# A nanobody at the helix, strand and loop surface of a DUF4170 protein

The starting design is a 120-residue nanobody that sits across a helix, a strand and adjoining loops of its target, a DUF4170 domain-containing protein from Sphingomonadaceae. All structures and outcomes here are computed rather than measured, so the effects on binding may be mistaken.

Target: MSKMHLVFGGRVTDPRGLDYGDLSKIDVVGFFPDYKSAENAWRGAAQRTVDDAEMKYVIVHLHKLLEPDLD

Starting nanobody: EVQLVESGGGLVQAGGSLRLSCAASGFTIINLDAYWYRQAPGKEREWVAAISFVGSPWYADSVKGRFTISRDNSKNTVYLQMNSLKPEDTAVYYCNVDNHHNLDDSWSYWGQGTQVTVSS

In silico complex, binder last:
Amino acid sequence: MSKMHLVFGGRVTDPRGLDYGDLSKIDVVGFFPDYKSAENAWRGAAQRTVDDAEMKYVIVHLHKLLEPDLD
Amino acid sequence: EVQLVESGGGLVQAGGSLRLSCAASGFTIINLDAYWYRQAPGKEREWVAAISFVGSPWYADSVKGRFTISRDNSKNTVYLQMNSLKPEDTAVYYCNVDNHHNLDDSWSYWGQGTQVTVSS
């Protein structure tokens, strides 16, 4: 079953959180139909920026926000 | 059962070295960021070092050049190599892991700590 995921990242000011310093420079990696494809993209983006410790990528489970409330 | 257990602490003279280990069981650390914190008596817990799931390290200014964080995913373990120890490094050291990269399914887990005492 398809479940929409979003992967994005950017430069954080603190390794302990997700406080992105410049929201105009967020790298939107893309939308993915399942967790496995999102995880692959997330890992790839993090690996490509491994020499820049300030870059931090995340996965958002968008399907949880898009599922209708069934009466 | 989920556990995160620190080991390797002890008493060491100033200028000495210790290597801390943080072993995880009941879950894998391969996709997790890992952190070391420390807390001295009467002080707030402070961040010491971080290592991303891909191995990118980040250090507090007070330990740069003396401490090295590393990870071995095949042993499900995070390490902190502490060299050139000072009495000011005396504290209980805590290991922490999280999956904050999963924004709407994130969690964090802490070890119980290991004591490091540096005598002058």
């Amino acid at each position: 079953m398809s479940k929409m995921h979003l992967v994005f990242g950017g430069r954080v000011t603190d390794p302990r959180g997700l406080d992105y310093g410049d929201l105009s420079k967020i790298d939107v990696v893309g939308f993915f139909p399942d967790y496995k494809s999102a995880e692959n993209a997330w890992r790839g983006a993090a690996q490509r920026t491994v020499d820049d410790a300030e870059m931090k990528y995340v996965i958002v489970h968008l399907h949880k926000l898009l599922e209708p409330d069934l009466d | 059962e989920v556990q995160l257990v620190e080991s390797g602490g002890g008493l060491v003279q100033a200028g000495g070295s210790l290597r801390l280990s943080c072993a995880a069981s009941g879950f894998t650390i391969i996709n997790l960021d890992a952190y070391w914190y420390r807390q001295a008596p009467g002080k707030e817990r402070e961040w010491v070092a971080a290592i991303s799931f891909v191995g990118s390290p980040w250090y507090a200014d007070s330990v740069k050049g003396r401490f090295t964080i590393s990870r071995d995913n095949s042993k499900n373990t995070v390490y902190l190599q502490m060299n050139s120890l000072k009495p000011e490094d005396t504290a209980v050291y805590y290991c922490n892991v999280d999956n904050h990269h999963n924004l709407d399914d994130s969690w964090s887990y802490w070890g119980q700590g290991t004591q490091v005492t540096v005598s002058s």

Numbering is sequential along each chain, with no antibody scheme applied. Binder N31 in CDR1 and F53 and V54 in CDR2 face the target helix carrying W42. Binder Y35, Y37, W47 and W58 gather around the target loop containing P15 and R16, while CDR3 makes backbone hydrogen bonds to target strand residue I59. Each step modifies the incumbent, the best design so far, and is judged against it.

## The helix face and its flanks

Step 1 combines N31E and F53Y, and the calculation strongly disfavors the pair. In the incumbent, N31 hydrogen-bonds to target E39 and R43, and F53 lies against target W42, R43 and A46. The variant has no reliable placement. An amide can serve both an acid and a base, whereas glutamate might repel E39, but this step cannot separate the substitutions.

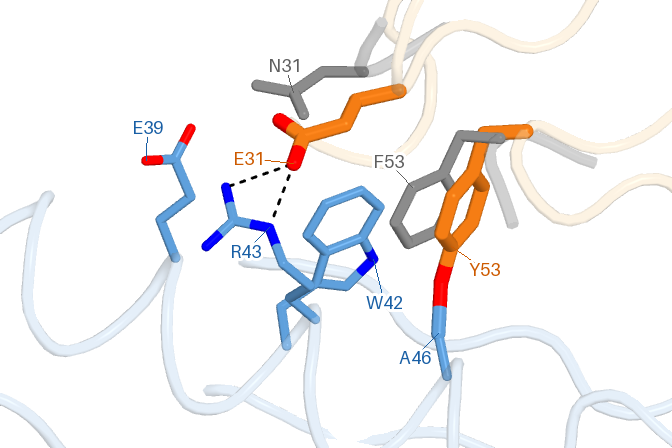
N31E and F53Y beside target E39, W42, R43 and A46, with old side chains gray, new ones orange and target residues blue. In every panel, a dashed line is a polar contact in that particular model; the discussion ignores those that don't recur across predictions.

Step 2, D33P with F53V, is predicted to be severely damaging. D33 in CDR1 only grazes target K56, but proline constrains the backbone, and valine offers the helix much less surface than phenylalanine. Either could matter, and the modelled complex is too uncertain to say.

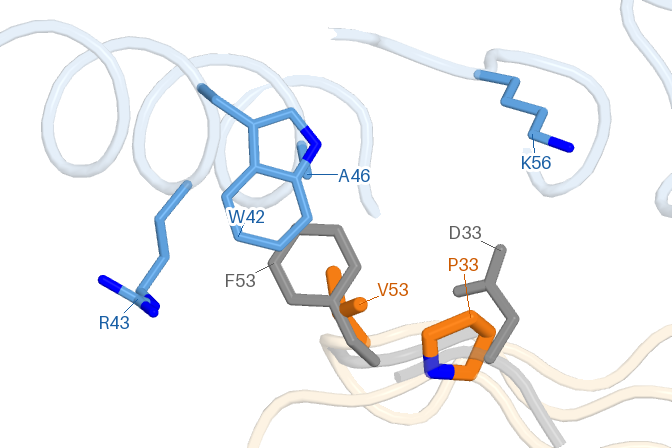
F53V and D33P with target W42, R43, A46 and K56.

Step 3 takes F53Y alone, which is inferior by the score. Tyrosine keeps the ring's contacts and adds hydrogen bonding to target W42, including its backbone. Elsewhere, new polar contacts appear, among them a salt bridge from binder D104 to target K64. These gains do not explain the result, though burying a hydroxyl may cost more than its bonds repay.

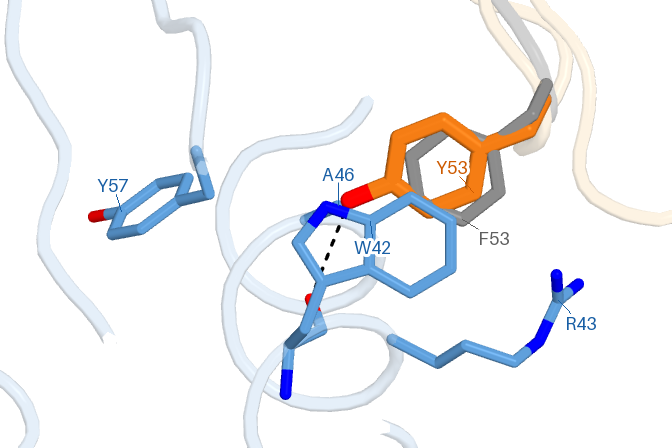
F53Y among target W42, R43, A46 and Y57.

In step 4, D104N in CDR3 is predicted to be tolerated, with essentially no change. Like aspartate, asparagine rests against target H61 and hydrogen-bonds to its backbone, suggesting that the charge is dispensable here. The starting design stays the incumbent.

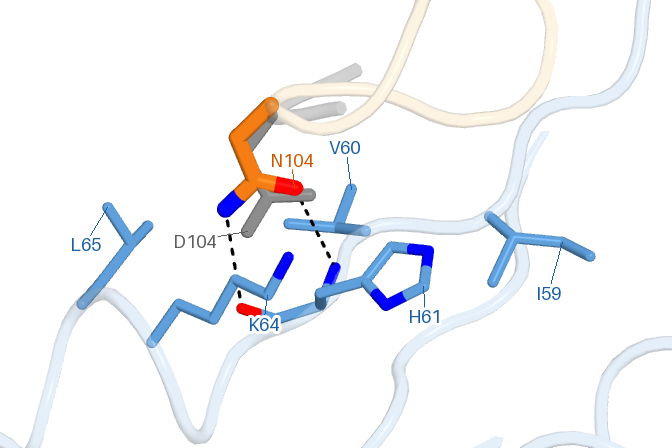
D104N near target I59, V60, H61, K64 and L65.

Step 5 pairs D33Q with W58R and is computed to be highly unfavorable. The indole of W58 covers target V12 through P15, together with A53 and E54, and the variant cannot be placed with confidence. A flexible, charged arginine seems a poor replacement for that broad surface, although D33Q may contribute.

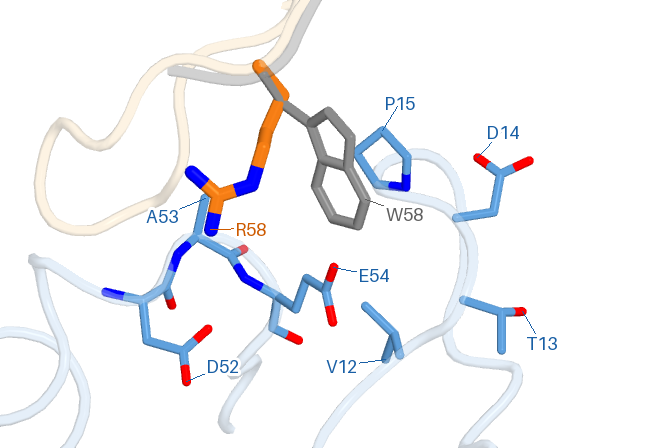
W58R, with the variant laid onto the earlier design's pose, beside target V12 to P15 and D52 to E54.

With F53W in step 6, the nanobody is predicted to bind far more weakly. No dependable complex emerges from this single substitution. The space beside target W42, R43 and A46 may accommodate a phenyl ring but not the larger indole.

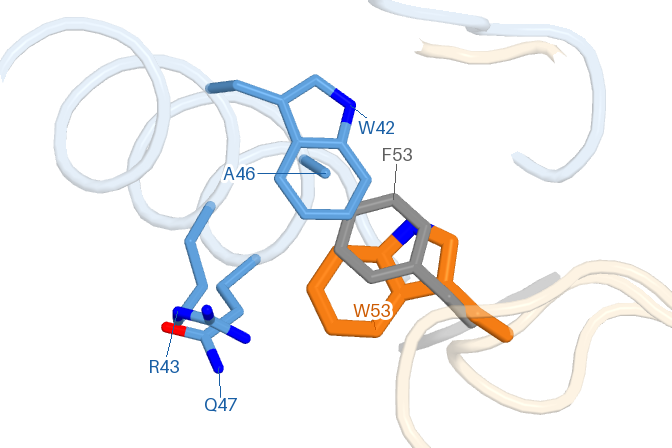
F53W against target W42, R43, A46 and Q47.

Step 7 introduces N31D and F53T, which are far inferior by the score. Again the binding mode is unresolved. Aspartate gives up the amide's hydrogen-bond donor next to target E39, and threonine removes the ring from the helix face; their separate costs are unknown.

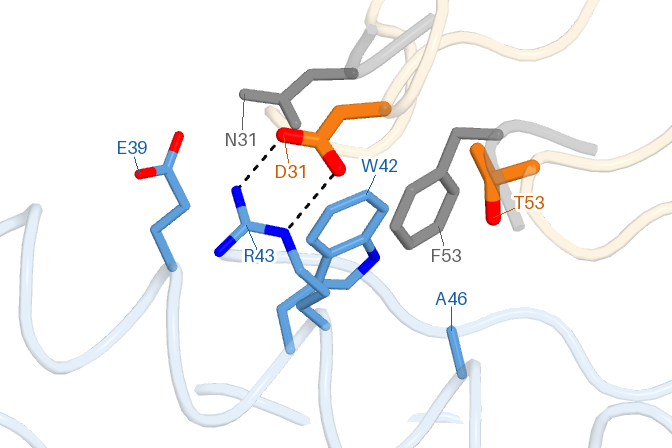
N31D and F53T with target E39, W42, R43 and A46.

## The strand edge and the surfaces beside it

Step 8, H100I in CDR3, is favored by the calculation and becomes the incumbent. Histidine only brushes target L18 and V58, whereas isoleucine settles against L18. An aliphatic side chain plausibly suits that leucine better than a polar ring does. The gain comes even though binder D104 loses its hydrogen bond to the target H61 backbone.

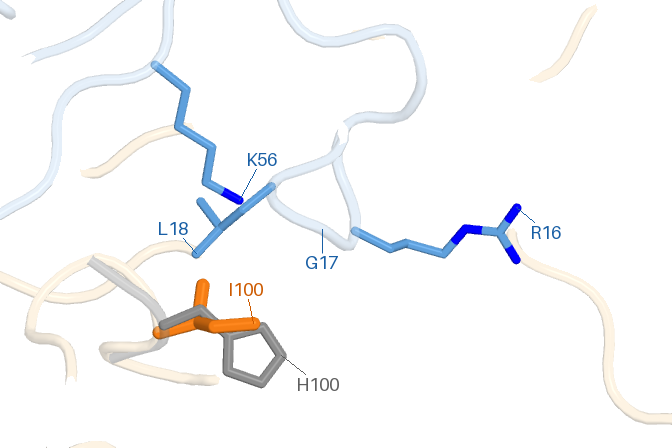
H100I beside target R16, G17, L18 and K56.

In step 9, F53H is predicted to weaken binding. Histidine retains contact with target W42 but loses R43 and A46. The smaller, more polar ring appears to cover too little of the helix.

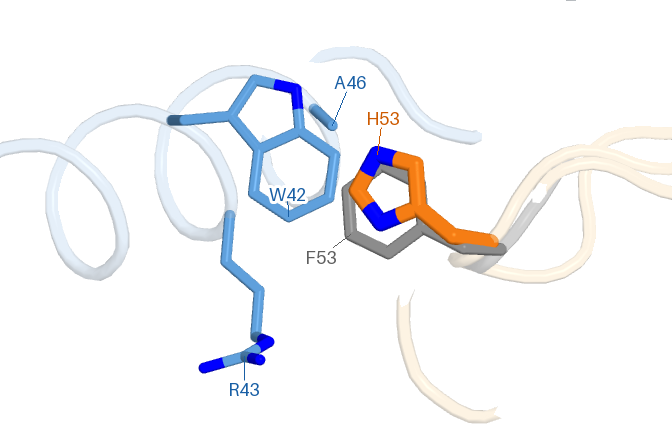
F53H facing target W42, R43 and A46.

Step 10 brings H101G and L103P together, and the pair is predicted to be advantageous. Glycine gives up contact with target W42 and V58 but keeps the backbone hydrogen bond to I59. Proline, lacking an amide hydrogen, loses leucine's bond to I59; it also leaves V60 while still touching L18 and V58.

Around them, binder D104 reaches target V60 and regains the H61 backbone, the backbone of binder I30 bonds to target R43, and binder N102 loses its bond to H61. A flexible glycine near a rigid proline may help CDR3 adopt a better shape, but neither can be credited alone. Both are carried forward.

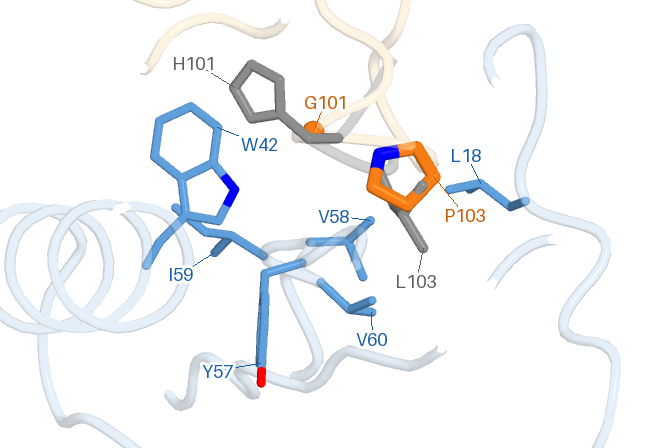
L103P and H101G with target L18, W42 and Y57 to V60.

N102D, in step 11, is computed to be about neutral. Asparagine contacts target Y35 and H61, hydrogen-bonding to the tyrosine. Aspartate leaves the tyrosine and bonds to H61 instead, while binder D104 loses a bond to H61 and its contact with V60. This looks like an even exchange, and the incumbent keeps N102.

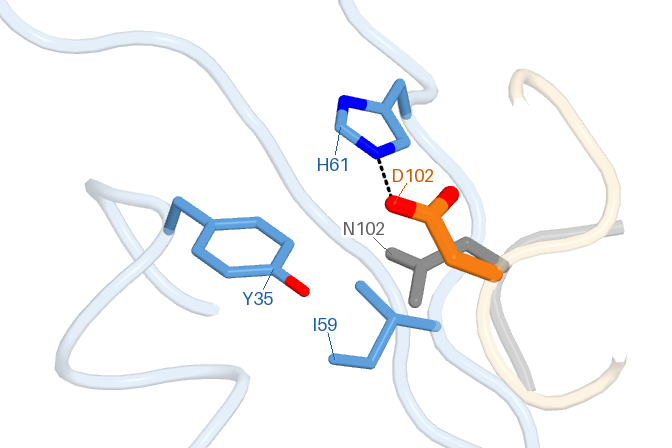
N102D near target Y35, I59 and H61.

Step 12 puts F53Y into the current incumbent, where the calculation disfavors it. Tyrosine again adds hydrogen bonding to target W42, now accompanied by a salt bridge from binder D33 to target K56 and a bond from binder N102 to target H61. With the same result in two backgrounds, extra polar contacts seem a poor guide at this site.

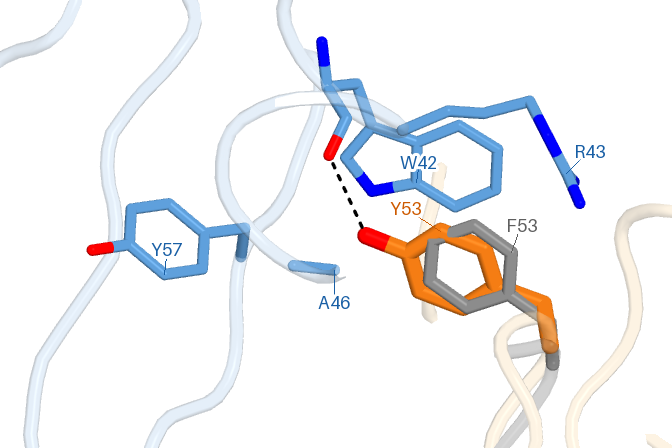
F53Y in the later background, with target W42, R43, A46 and Y57.

Step 13 combines S56P and P103V and is predicted to be very damaging. In CDR2, proline stays against target V50 and A53 but cannot make serine's hydrogen bond to the V50 backbone. Valine restores the I59 bond and V60 contact, while hydrogen bonding to target H61 shifts from binder D104 to N102. The lost serine bond or altered loop shapes could be responsible.

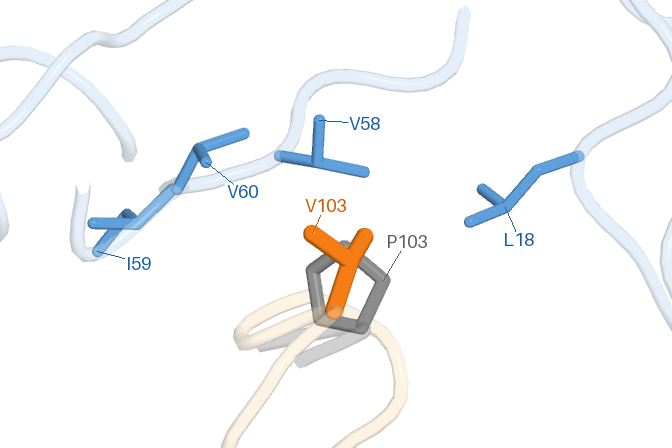
P103V alongside target L18, V58, I59 and V60.

D104H, in step 14, is far inferior by the score. Aspartate here touches target V60 and hydrogen-bonds to H61, including its backbone. Histidine lies against H61 and L65 without those bonds, and binder N102 loses its bond to target Y35. Since asparagine was tolerated earlier, size and hydrogen-bond geometry probably matter more than charge.

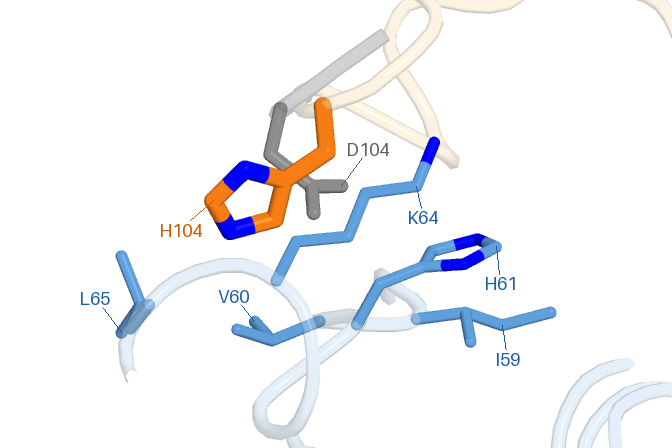
D104H near target I59, V60, H61, K64 and L65.

## The P15 loop and the length of CDR3

Step 15, W58F with P103Y, is strongly disfavored by the calculation. Phenylalanine keeps target P15 and A53 but no longer reaches V12, D14 or E54. Binder Y35 also loses its bond to the P15 backbone, and binder Y37 parts from target R16. Y103 recovers target I59 and V60, as valine did. The loosened hold on the loop is a plausible cause, though the pairing leaves that unproven.

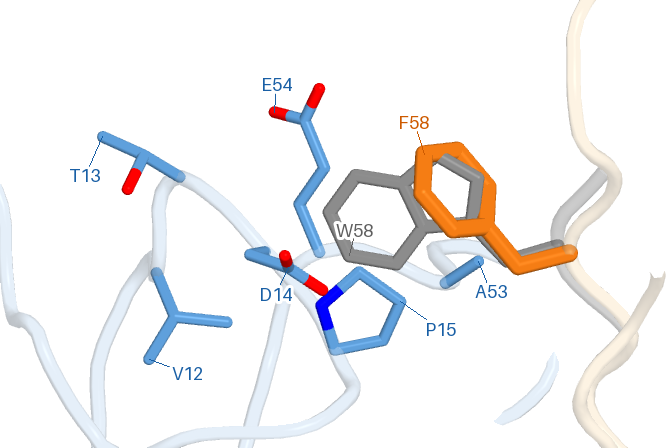
W58F over target V12 to P15, A53 and E54.

In step 16, I30E and G101T together are predicted to bind more weakly. E30 makes only glancing contact with target R43, and the backbone hydrogen bond made by I30 is gone. Threonine keeps the I59 bond and touches target W42 and V58, much as the original histidine did, while binder N102 slips off target H61. Refilling position 101 does not rescue the pair, but the loss cannot be assigned to either substitution.

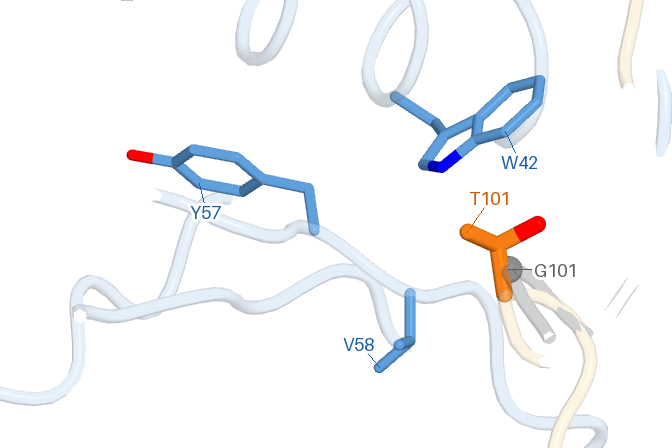
G101T beside target W42, Y57 and V58.

Step 17, S106R in CDR3, is computed to be favorable and is kept. Serine has no consistent contact with the target, whereas arginine reaches the backbone of target R16 and hydrogen-bonds to it. Its long donor side chain probably adds a tether to the loop. Binder Y35 gains contact with target P15, and D104 loses V60. The salt bridge from binder D33 to target K56 also forms, but it appears in several inferior variants too, so it is unlikely to explain the gain.

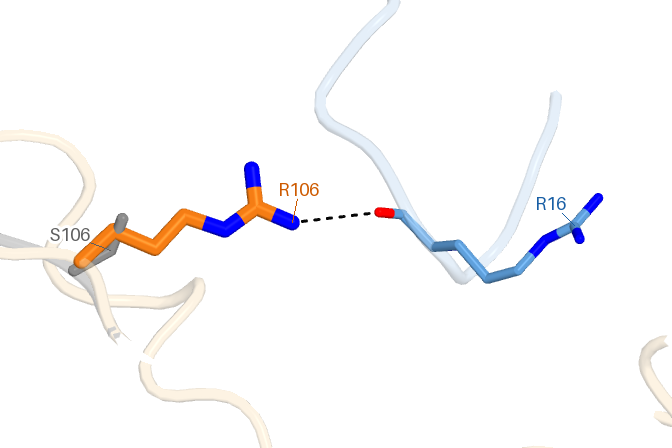
S106R with target R16.

## The whole interface

The best design carries H100I, H101G, L103P and S106R, all in CDR3. It is predicted to bind far more tightly than the start, with a confidently modelled interface.

Final nanobody: EVQLVESGGGLVQAGGSLRLSCAASGFTIINLDAYWYRQAPGKEREWVAAISFVGSPWYADSVKGRFTISRDNSKNTVYLQMNSLKPEDTAVYYCNVDNIGNPDDRWSYWGQGTQVTVSS

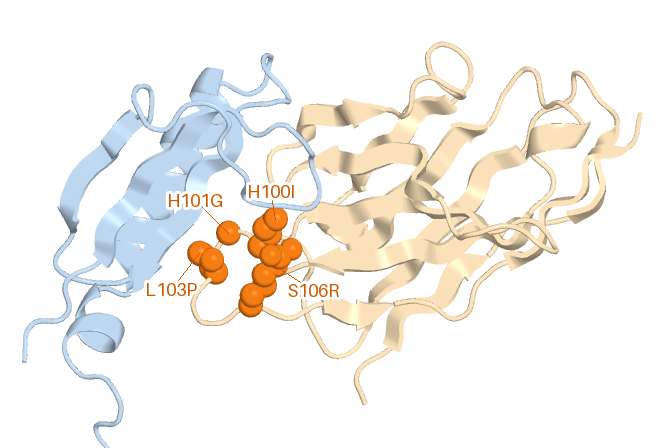
The final complex, with the target pale blue, the binder pale orange and side chains that differ from the start shown as orange spheres.

On the target helix, the predictions favor phenylalanine at binder position 53; tyrosine, histidine and tryptophan each do worse. At the P15 loop they favor an arginine at 106 that reaches the target backbone. The best design also keeps N31 between target E39 and R43, S56 bonded to target V50, and W58 spread across the loops. These, like I30, were changed only in unfavorable pairs, so retaining them is prudent but less firmly supported. Binder Y35, Y37, W47 and V54 contribute contacts but remain untested.

Along the strand, the predictions favor aliphatic isoleucine at 100 against target L18, and glycine at 101 together with proline at 103, preserving the backbone bond from 101 to target I59. Positions 102 and 104 each accept a compact polar side chain, asparagine or aspartate. They argue against histidine at 104, against changing the ring at 53, and against assuming that more hydrogen bonds make a better binder.